# Fitting a nanobody to YtxJ

The target is YtxJ, a bacillithiol system protein from Bacillales.

Target sequence: MAQWRELTSLQDWKEVLEQSGDRPVLVFKHSTQCPVSAKAWEESQAYTNGEPRQDVSYVWVKVIEHRDVSNQIAQDLDVRHQSPQAILIKNGQQVWNTSHWHIKQEVLKDVLEQQ

Starting nanobody: QVQLVETGGGLVQPGGSLRLSCTASGYTIGDYLSNWVRQAPGKGLEWLSGIEAGTDKTYYVDSVKGRFTISRDNAKNTLYLQMNSLQPDDTAVYFCARSGDEDDDEDDTMYWGQGTQVTVSS

A model of the two together, with the target as the first chain:
Amino acid sequence: MAQWRELTSLQDWKEVLEQSGDRPVLVFKHSTQCPVSAKAWEESQAYTNGEPRQDVSYVWVKVIEHRDVSNQIAQDLDVRHQSPQAILIKNGQQVWNTSHWHIKQEVLKDVLEQQ
Amino acid sequence: QVQLVETGGGLVQPGGSLRLSCTASGYTIGDYLSNWVRQAPGKGLEWLSGIEAGTDKTYYVDSVKGRFTISRDNAKNTLYLQMNSLQPDDTAVYFCARSGDEDDDEDDTMYWGQGTQVTVSS
């Protein structure tokens, strides 16, 4: 199992982005007002509750409640904002992203095991 | 000015079928991701199915896969949900909803219709 860290400040995001040079980071952007996002979040938690990669940092952000953080993520990674959205980061750069109903536990497993 | 109006709900016996319609106004339905969502009595919202704008590729939650079919008629600006093999657990208010498309900055909320009641009871 692995735990998700919620990002609630720009400082949280800065720390994570800097740490992405040491280990990959999987970011989940969540909308608390969207059932598509709720389903994608359920799928993401199913992955981390199973047999997730332990050498990856798992982080998430509430895009409505922490819009400043969500906007900074899109700016720093040059990835157009979507919600829900999953973004894989290595060395400060996104290497993969997907959104909406494409976020499934088997998709996360496949992309993370092929890194 | 965006409006979504669901119709076609009703009372049906277990094993029966219904076809729900959702007519959009204020935008072109083929330009956006379209969804069906339901809310059973005393429960939260459950996403059921979606259809992509450009590719018309469709997606389903496992519990309805094989029984429900989403489709879209762009000429009528209308989204459909064909529901077969209905069971009492399918009893809910059904909503169509628009989410952002892959090419635009997304509003993190969805546009909703008022819903149509589906009741499956023997």

The site on YtxJ combines nonpolar residues (Pro35, Val36, Val63, Ile64), a run of rings (His100, Trp101, His102) and a polar, basic group (Arg67, Arg80, His81, Ser83).

Mutations are always in the binder, which is numbered sequentially, and each mutant is compared with the template, the best design so far. All structures and binding effects are computed, and none has been tested experimentally.

## 1. Y59W and D108N

Binder Tyr59 rests against target Trp101 and His102. Asp108, in CDR3, forms a salt bridge with target Arg67, hydrogen-bonds to Ser31, His81 and Ser83, and touches Val63 and Ile64. What do these mutations mean for target engagement?

Prediction: Probably much weaker engagement, with no reliable binding pose. Losing the charge that pairs with Arg67 may contribute, as may the bulkier tryptophan.

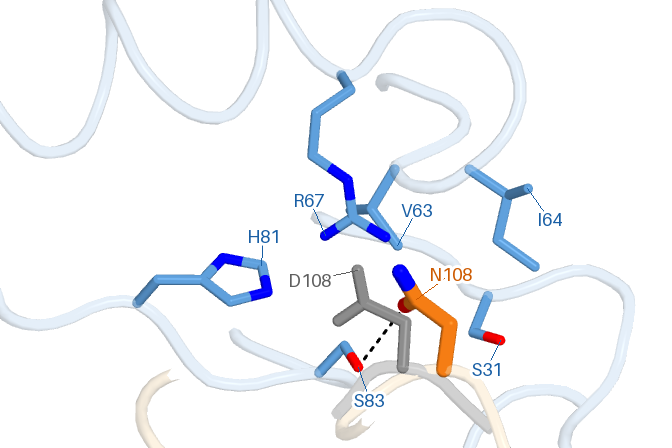
D108N, with the old side chain gray, the new one orange and target residues, including Arg67, His81 and Ser83, blue. In every panel, a dashed line is a polar contact in that particular model; a bond that most other predictions lack is treated as absent in the text.

## 2. G50I and I51M

Gly50 and Ile51, in CDR2, only graze target Trp101. How does replacing both alter recognition?

Prediction: Recognition worsens sharply, and the binder cannot be placed confidently. Glycine may leave room that the target's tryptophan needs.

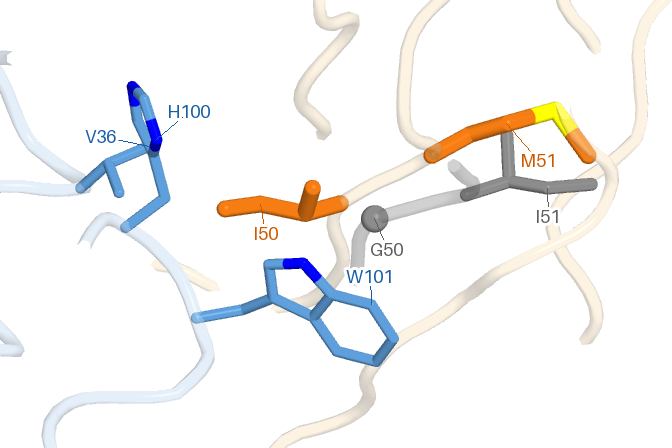
G50I and I51M beside target Val36, His100 and Trp101.

## 3. D104L and D108I

Binder Asp104 brushes target Arg80, while binder Asp108 pairs with Arg67. Should this mutant bind worse than the template?

Prediction: Yes, it should bind worse. Its pose is uncertain, perhaps because isoleucine can replace neither aspartate's salt bridge nor its side-chain hydrogen bonds.

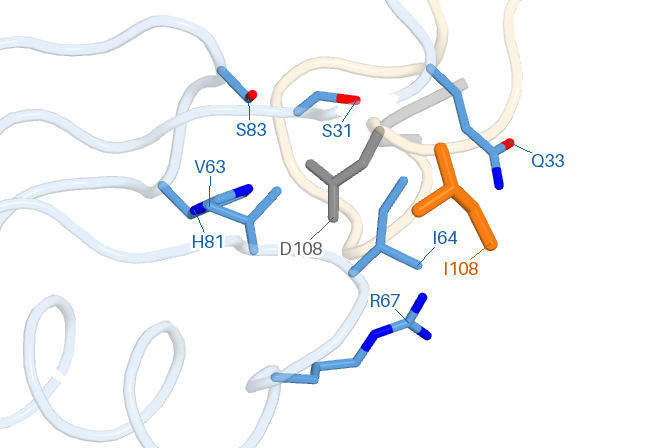
D108I among target Val63, Ile64, Arg67 and His81.

## 4. E106H and D108W

Binder Glu106 lies against target Gln82, and binder Asp108 bonds with Arg67, His81 and Ser83. What follows for engagement when both become rings?

Prediction: Probably weaker engagement. No dependable pose emerges, and removing two acids plausibly suits this basic region poorly.

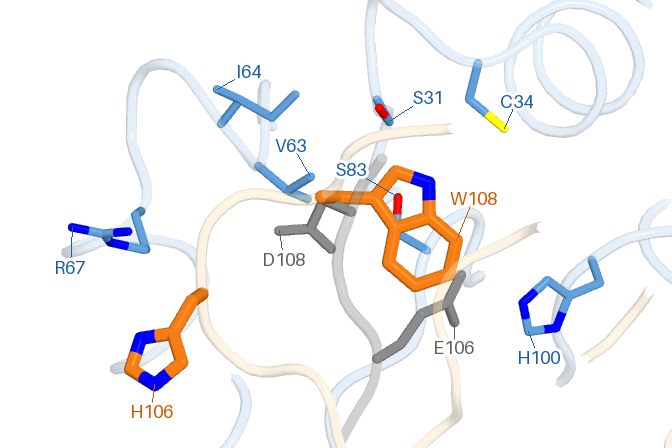
D108W and E106H near target Arg67, Ser83 and His100.

## 5. E106D

This shortens the binder acid that touches target Gln82. How does recognition respond?

Prediction: Recognition is essentially unchanged, so the template stays. Binder Asp106 has no steady partner, suggesting that the Gln82 contact is dispensable. Elsewhere, binder Trp47 reaches target Lys39, and binder Lys65 no longer sits near the like-charged target Lys104.

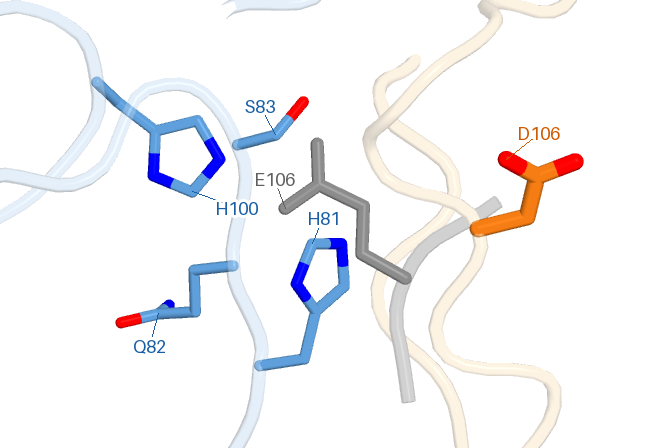
E106D near target His81, Gln82 and Ser83.

## 6. T109Q

Binder Thr109 leans on target Gln33. Should a longer glutamine make binding worse?

Prediction: No, it should bind about as well, and the template is retained. The Gln33 contact disappears, so it probably contributes little.

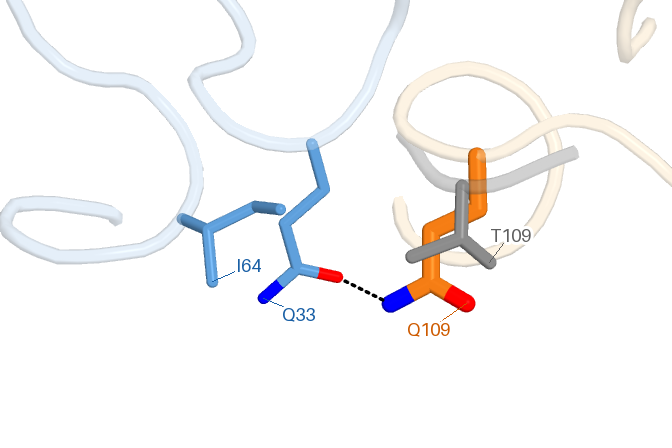
T109Q beside target Gln33 and Ile64.

## 7. E52D

Glu52, in CDR2, touches target Trp101 and hydrogen-bonds to His102. What does shortening it do to engagement?

Prediction: Probably stronger engagement, and this mutant becomes the template. Asp52 hydrogen-bonds to both target residues, so the shorter acid seems better positioned. Binder Asn35 now meets Trp101 and binder Glu102 pairs with target Arg80, although binder Asp108 loses its Ser31 and Ile64 contacts.

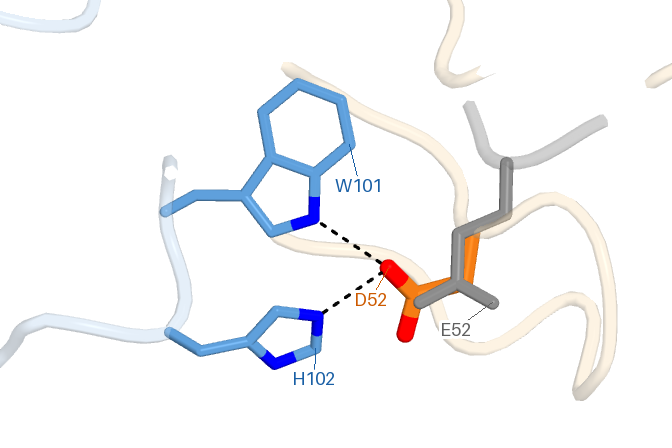
E52D beside target Trp101 and His102.

## 8. I51E and E102T

Binder Ile51 skims target Trp101, and binder Glu102 holds the new salt bridge to Arg80. How do these mutations affect recognition?

Prediction: Recognition deteriorates greatly, leaving no trustworthy pose. Losing the bridge could be responsible, as could putting a charge in place of hydrophobic Ile51.

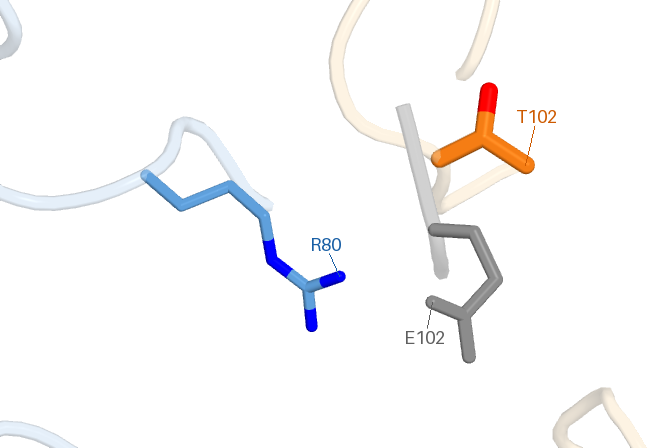
E102T beside target Arg80.

## 9. D101T and D105P

Binder Asp101 and Asp105 make only glancing contact with target Gln82 and His81, respectively. Should replacing them weaken binding?

Prediction: No, binding should stay about level, and the template stands. Binder Thr101 has no lasting contact and Pro105 just grazes target Arg67. Apparently not every CDR3 acid is needed.

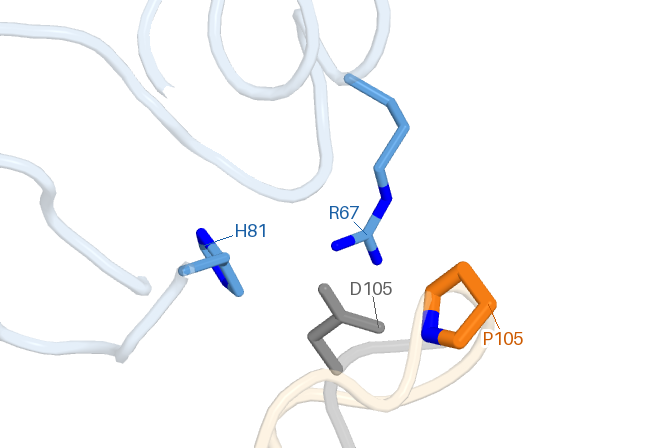
D105P near target Arg67 and His81.

## 10. Y59W and D108Y

Binder Tyr59 contacts target Trp101 and now hydrogen-bonds to His102, while binder Asp108 still pairs with Arg67. What happens to engagement when both grow?

Prediction: Probably far weaker engagement, without a credible pose. All four mutants lacking Asp108 fare worse, which suggests that the acid matters, though each carries a second mutation. The two with Y59W suffer most, so it may add its own penalty.

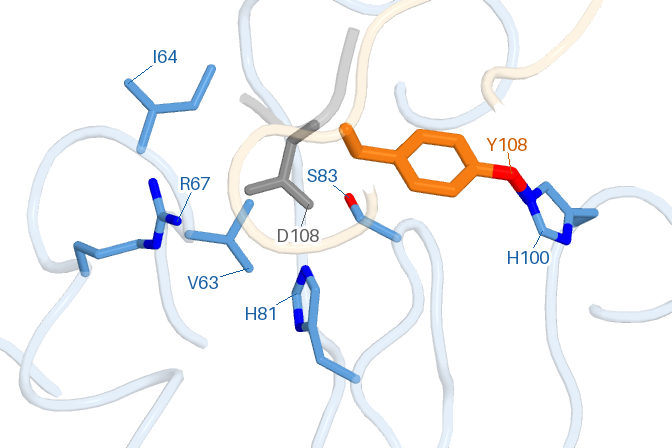
D108Y among target Val63, Arg67, His81 and Ser83.

## 11. L33P and D101G

Leu33, in CDR1, sits against target His100 and Trp101, while binder Asp101 brushes Gln82. How does this pair change recognition?

Prediction: Recognition worsens. Binder Pro33 scarcely reaches Trp101, binder Asn35 loses its packing there, and binder Asp52 and Tyr59 lose their hydrogen bonds to target His102. Proline may loosen this whole patch, though the glycine could contribute.

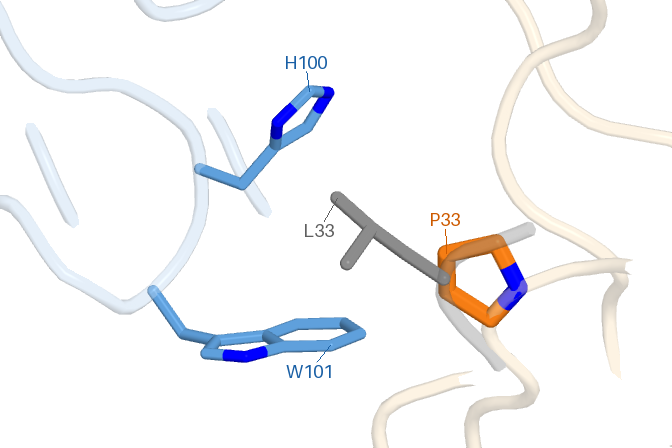
L33P beside target His100 and Trp101.

## 12. L33W and D107Q

Here binder Leu33 is enlarged against the same two rings, and binder Asp107, which grazes target Arg67, loses its charge. Should binding suffer?

Prediction: Yes, it should be far worse, and no convincing pose appears. Together with the proline mutant, this suggests that position 33 needs something like leucine's size and shape, although neither mutation is isolated.

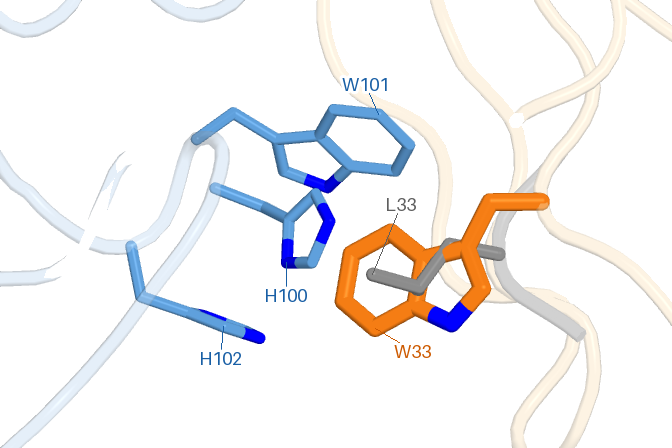
L33W beside target His100, Trp101 and His102.

## 13. G50L and D105N

Binder Gly50 and Asp105 lightly touch target Trp101 and His81, respectively. What is the consequence of replacing them for engagement?

Prediction: Probably much weaker engagement, with the pose left uncertain. Position 105 tolerates proline in mutant 9, so crowding at position 50 is the likelier cause.

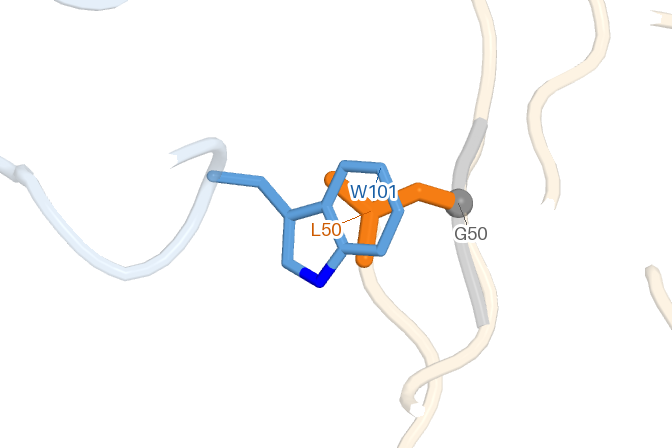
G50L near target Trp101, with the mutant laid onto the template's pose.

## 14. S99H and E106D

Binder Ser99 only just reaches target Val36, His100 and Trp101, and binder Glu106 now skims Arg67. How do these mutations alter recognition?

Prediction: Recognition improves, and both enter the template. Binder His99 nestles against Val36 and His100 and hydrogen-bonds to the latter, while Asp106 still only skims Arg67. Since E106D alone is neutral in mutant 5, the gain probably comes from histidine filling space with a polar ring.

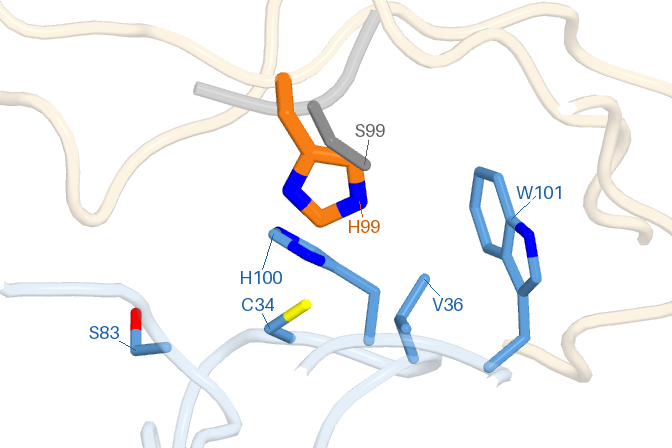
S99H beside target Val36, His100 and Trp101.

## 15. D52I and D107K

Binder Asp52 hydrogen-bonds to target Trp101 and His102, and binder Asp107 brushes His81 and Ser83. Should this mutant bind less well than the template?

Prediction: Yes, far less well, and it finds no reliable pose. Isoleucine's side chain cannot make those hydrogen bonds, and lysine may be repelled by the target's arginines.

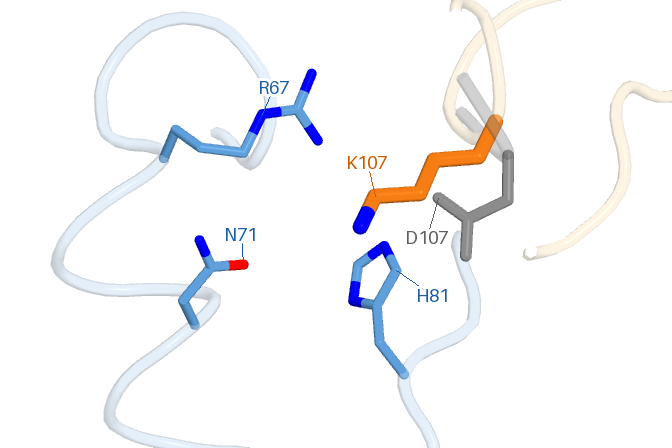
D107K near target Arg67, Asn71 and His81.

## 16. S34T and D107P

Binder Ser34 has marginal contact with target Trp101, as binder Asp107 does with His81 and Ser83. What should we expect for engagement?

Prediction: Probably stronger engagement, and both mutations are carried forward. Binder Pro107 settles against His81, while Thr34 remains marginal. Binder Asp101 and Asp103 gain salt bridges to target Arg80, though binder Asp108 loses a hydrogen bond to Ser83. Proline may hold CDR3 in a favorable shape, but its effect cannot be separated from threonine's.

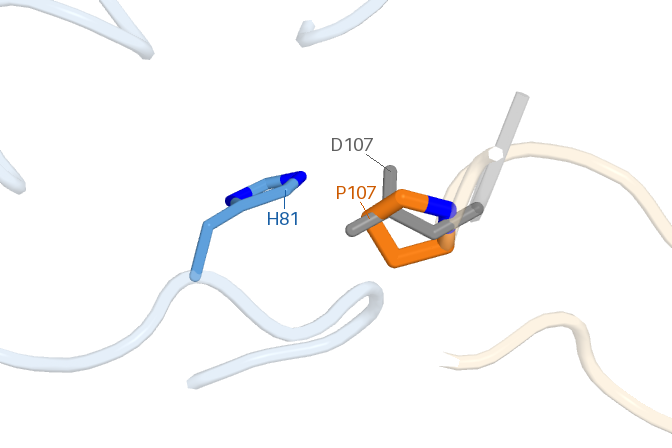
D107P beside target His81.

## 17. G50W and I51W

Binder Gly50 and Ile51 still only graze target Trp101. How do two tryptophans affect recognition?

Prediction: Recognition worsens greatly, with no dependable placement. Every mutant that enlarges Gly50 fares badly, consistent with a lack of room, though none changes it alone.

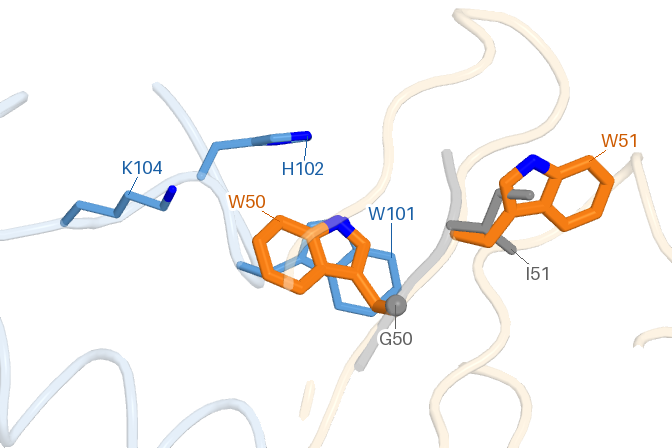
G50W and I51W near target Trp101, His102 and Lys104, with the mutant laid onto the template's pose.

## What YtxJ wants from a binder

The best design is mutant 16, which carries S34T, E52D, S99H, E106D and D107P. It is predicted to bind far better than the starting nanobody, with a confidently modelled interface.

Final sequence: QVQLVETGGGLVQPGGSLRLSCTASGYTIGDYLTNWVRQAPGKGLEWLSGIDAGTDKTYYVDSVKGRFTISRDNAKNTLYLQMNSLQPDDTAVYFCARHGDEDDDDPDTMYWGQGTQVTVSS

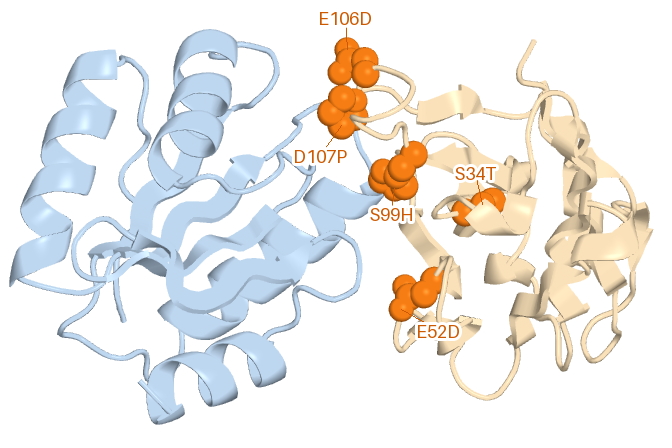
The final complex, with the target pale blue, the binder pale orange and the mutated side chains as orange spheres.

Around target His100, Trp101 and His102, the predictions favor closely fitted binder side chains: leucine at 33, a short hydrogen-bonding acid at 52, tyrosine at 59 and a polar ring at 99. The binder's hydrophobic Val37, Leu45, Trp47 and Trp112 cover target Pro35, and its Met110 meets target Cys34, though no mutant tests these positions.

Facing the basic region, they favor an acidic CDR3. In the final model, binder Asp106 and Asp108 pair with target Arg67, binder Asp101 and Asp103 pair with target Arg80, and binder Glu102 and Pro107 engage target His81.

They disfavor bulk at binder position 50, proline or tryptophan at 33, tryptophan at 59, and removal of the acids at 52, 102 or 108. Each of these cautions is inferred from mutants that change two residues at once.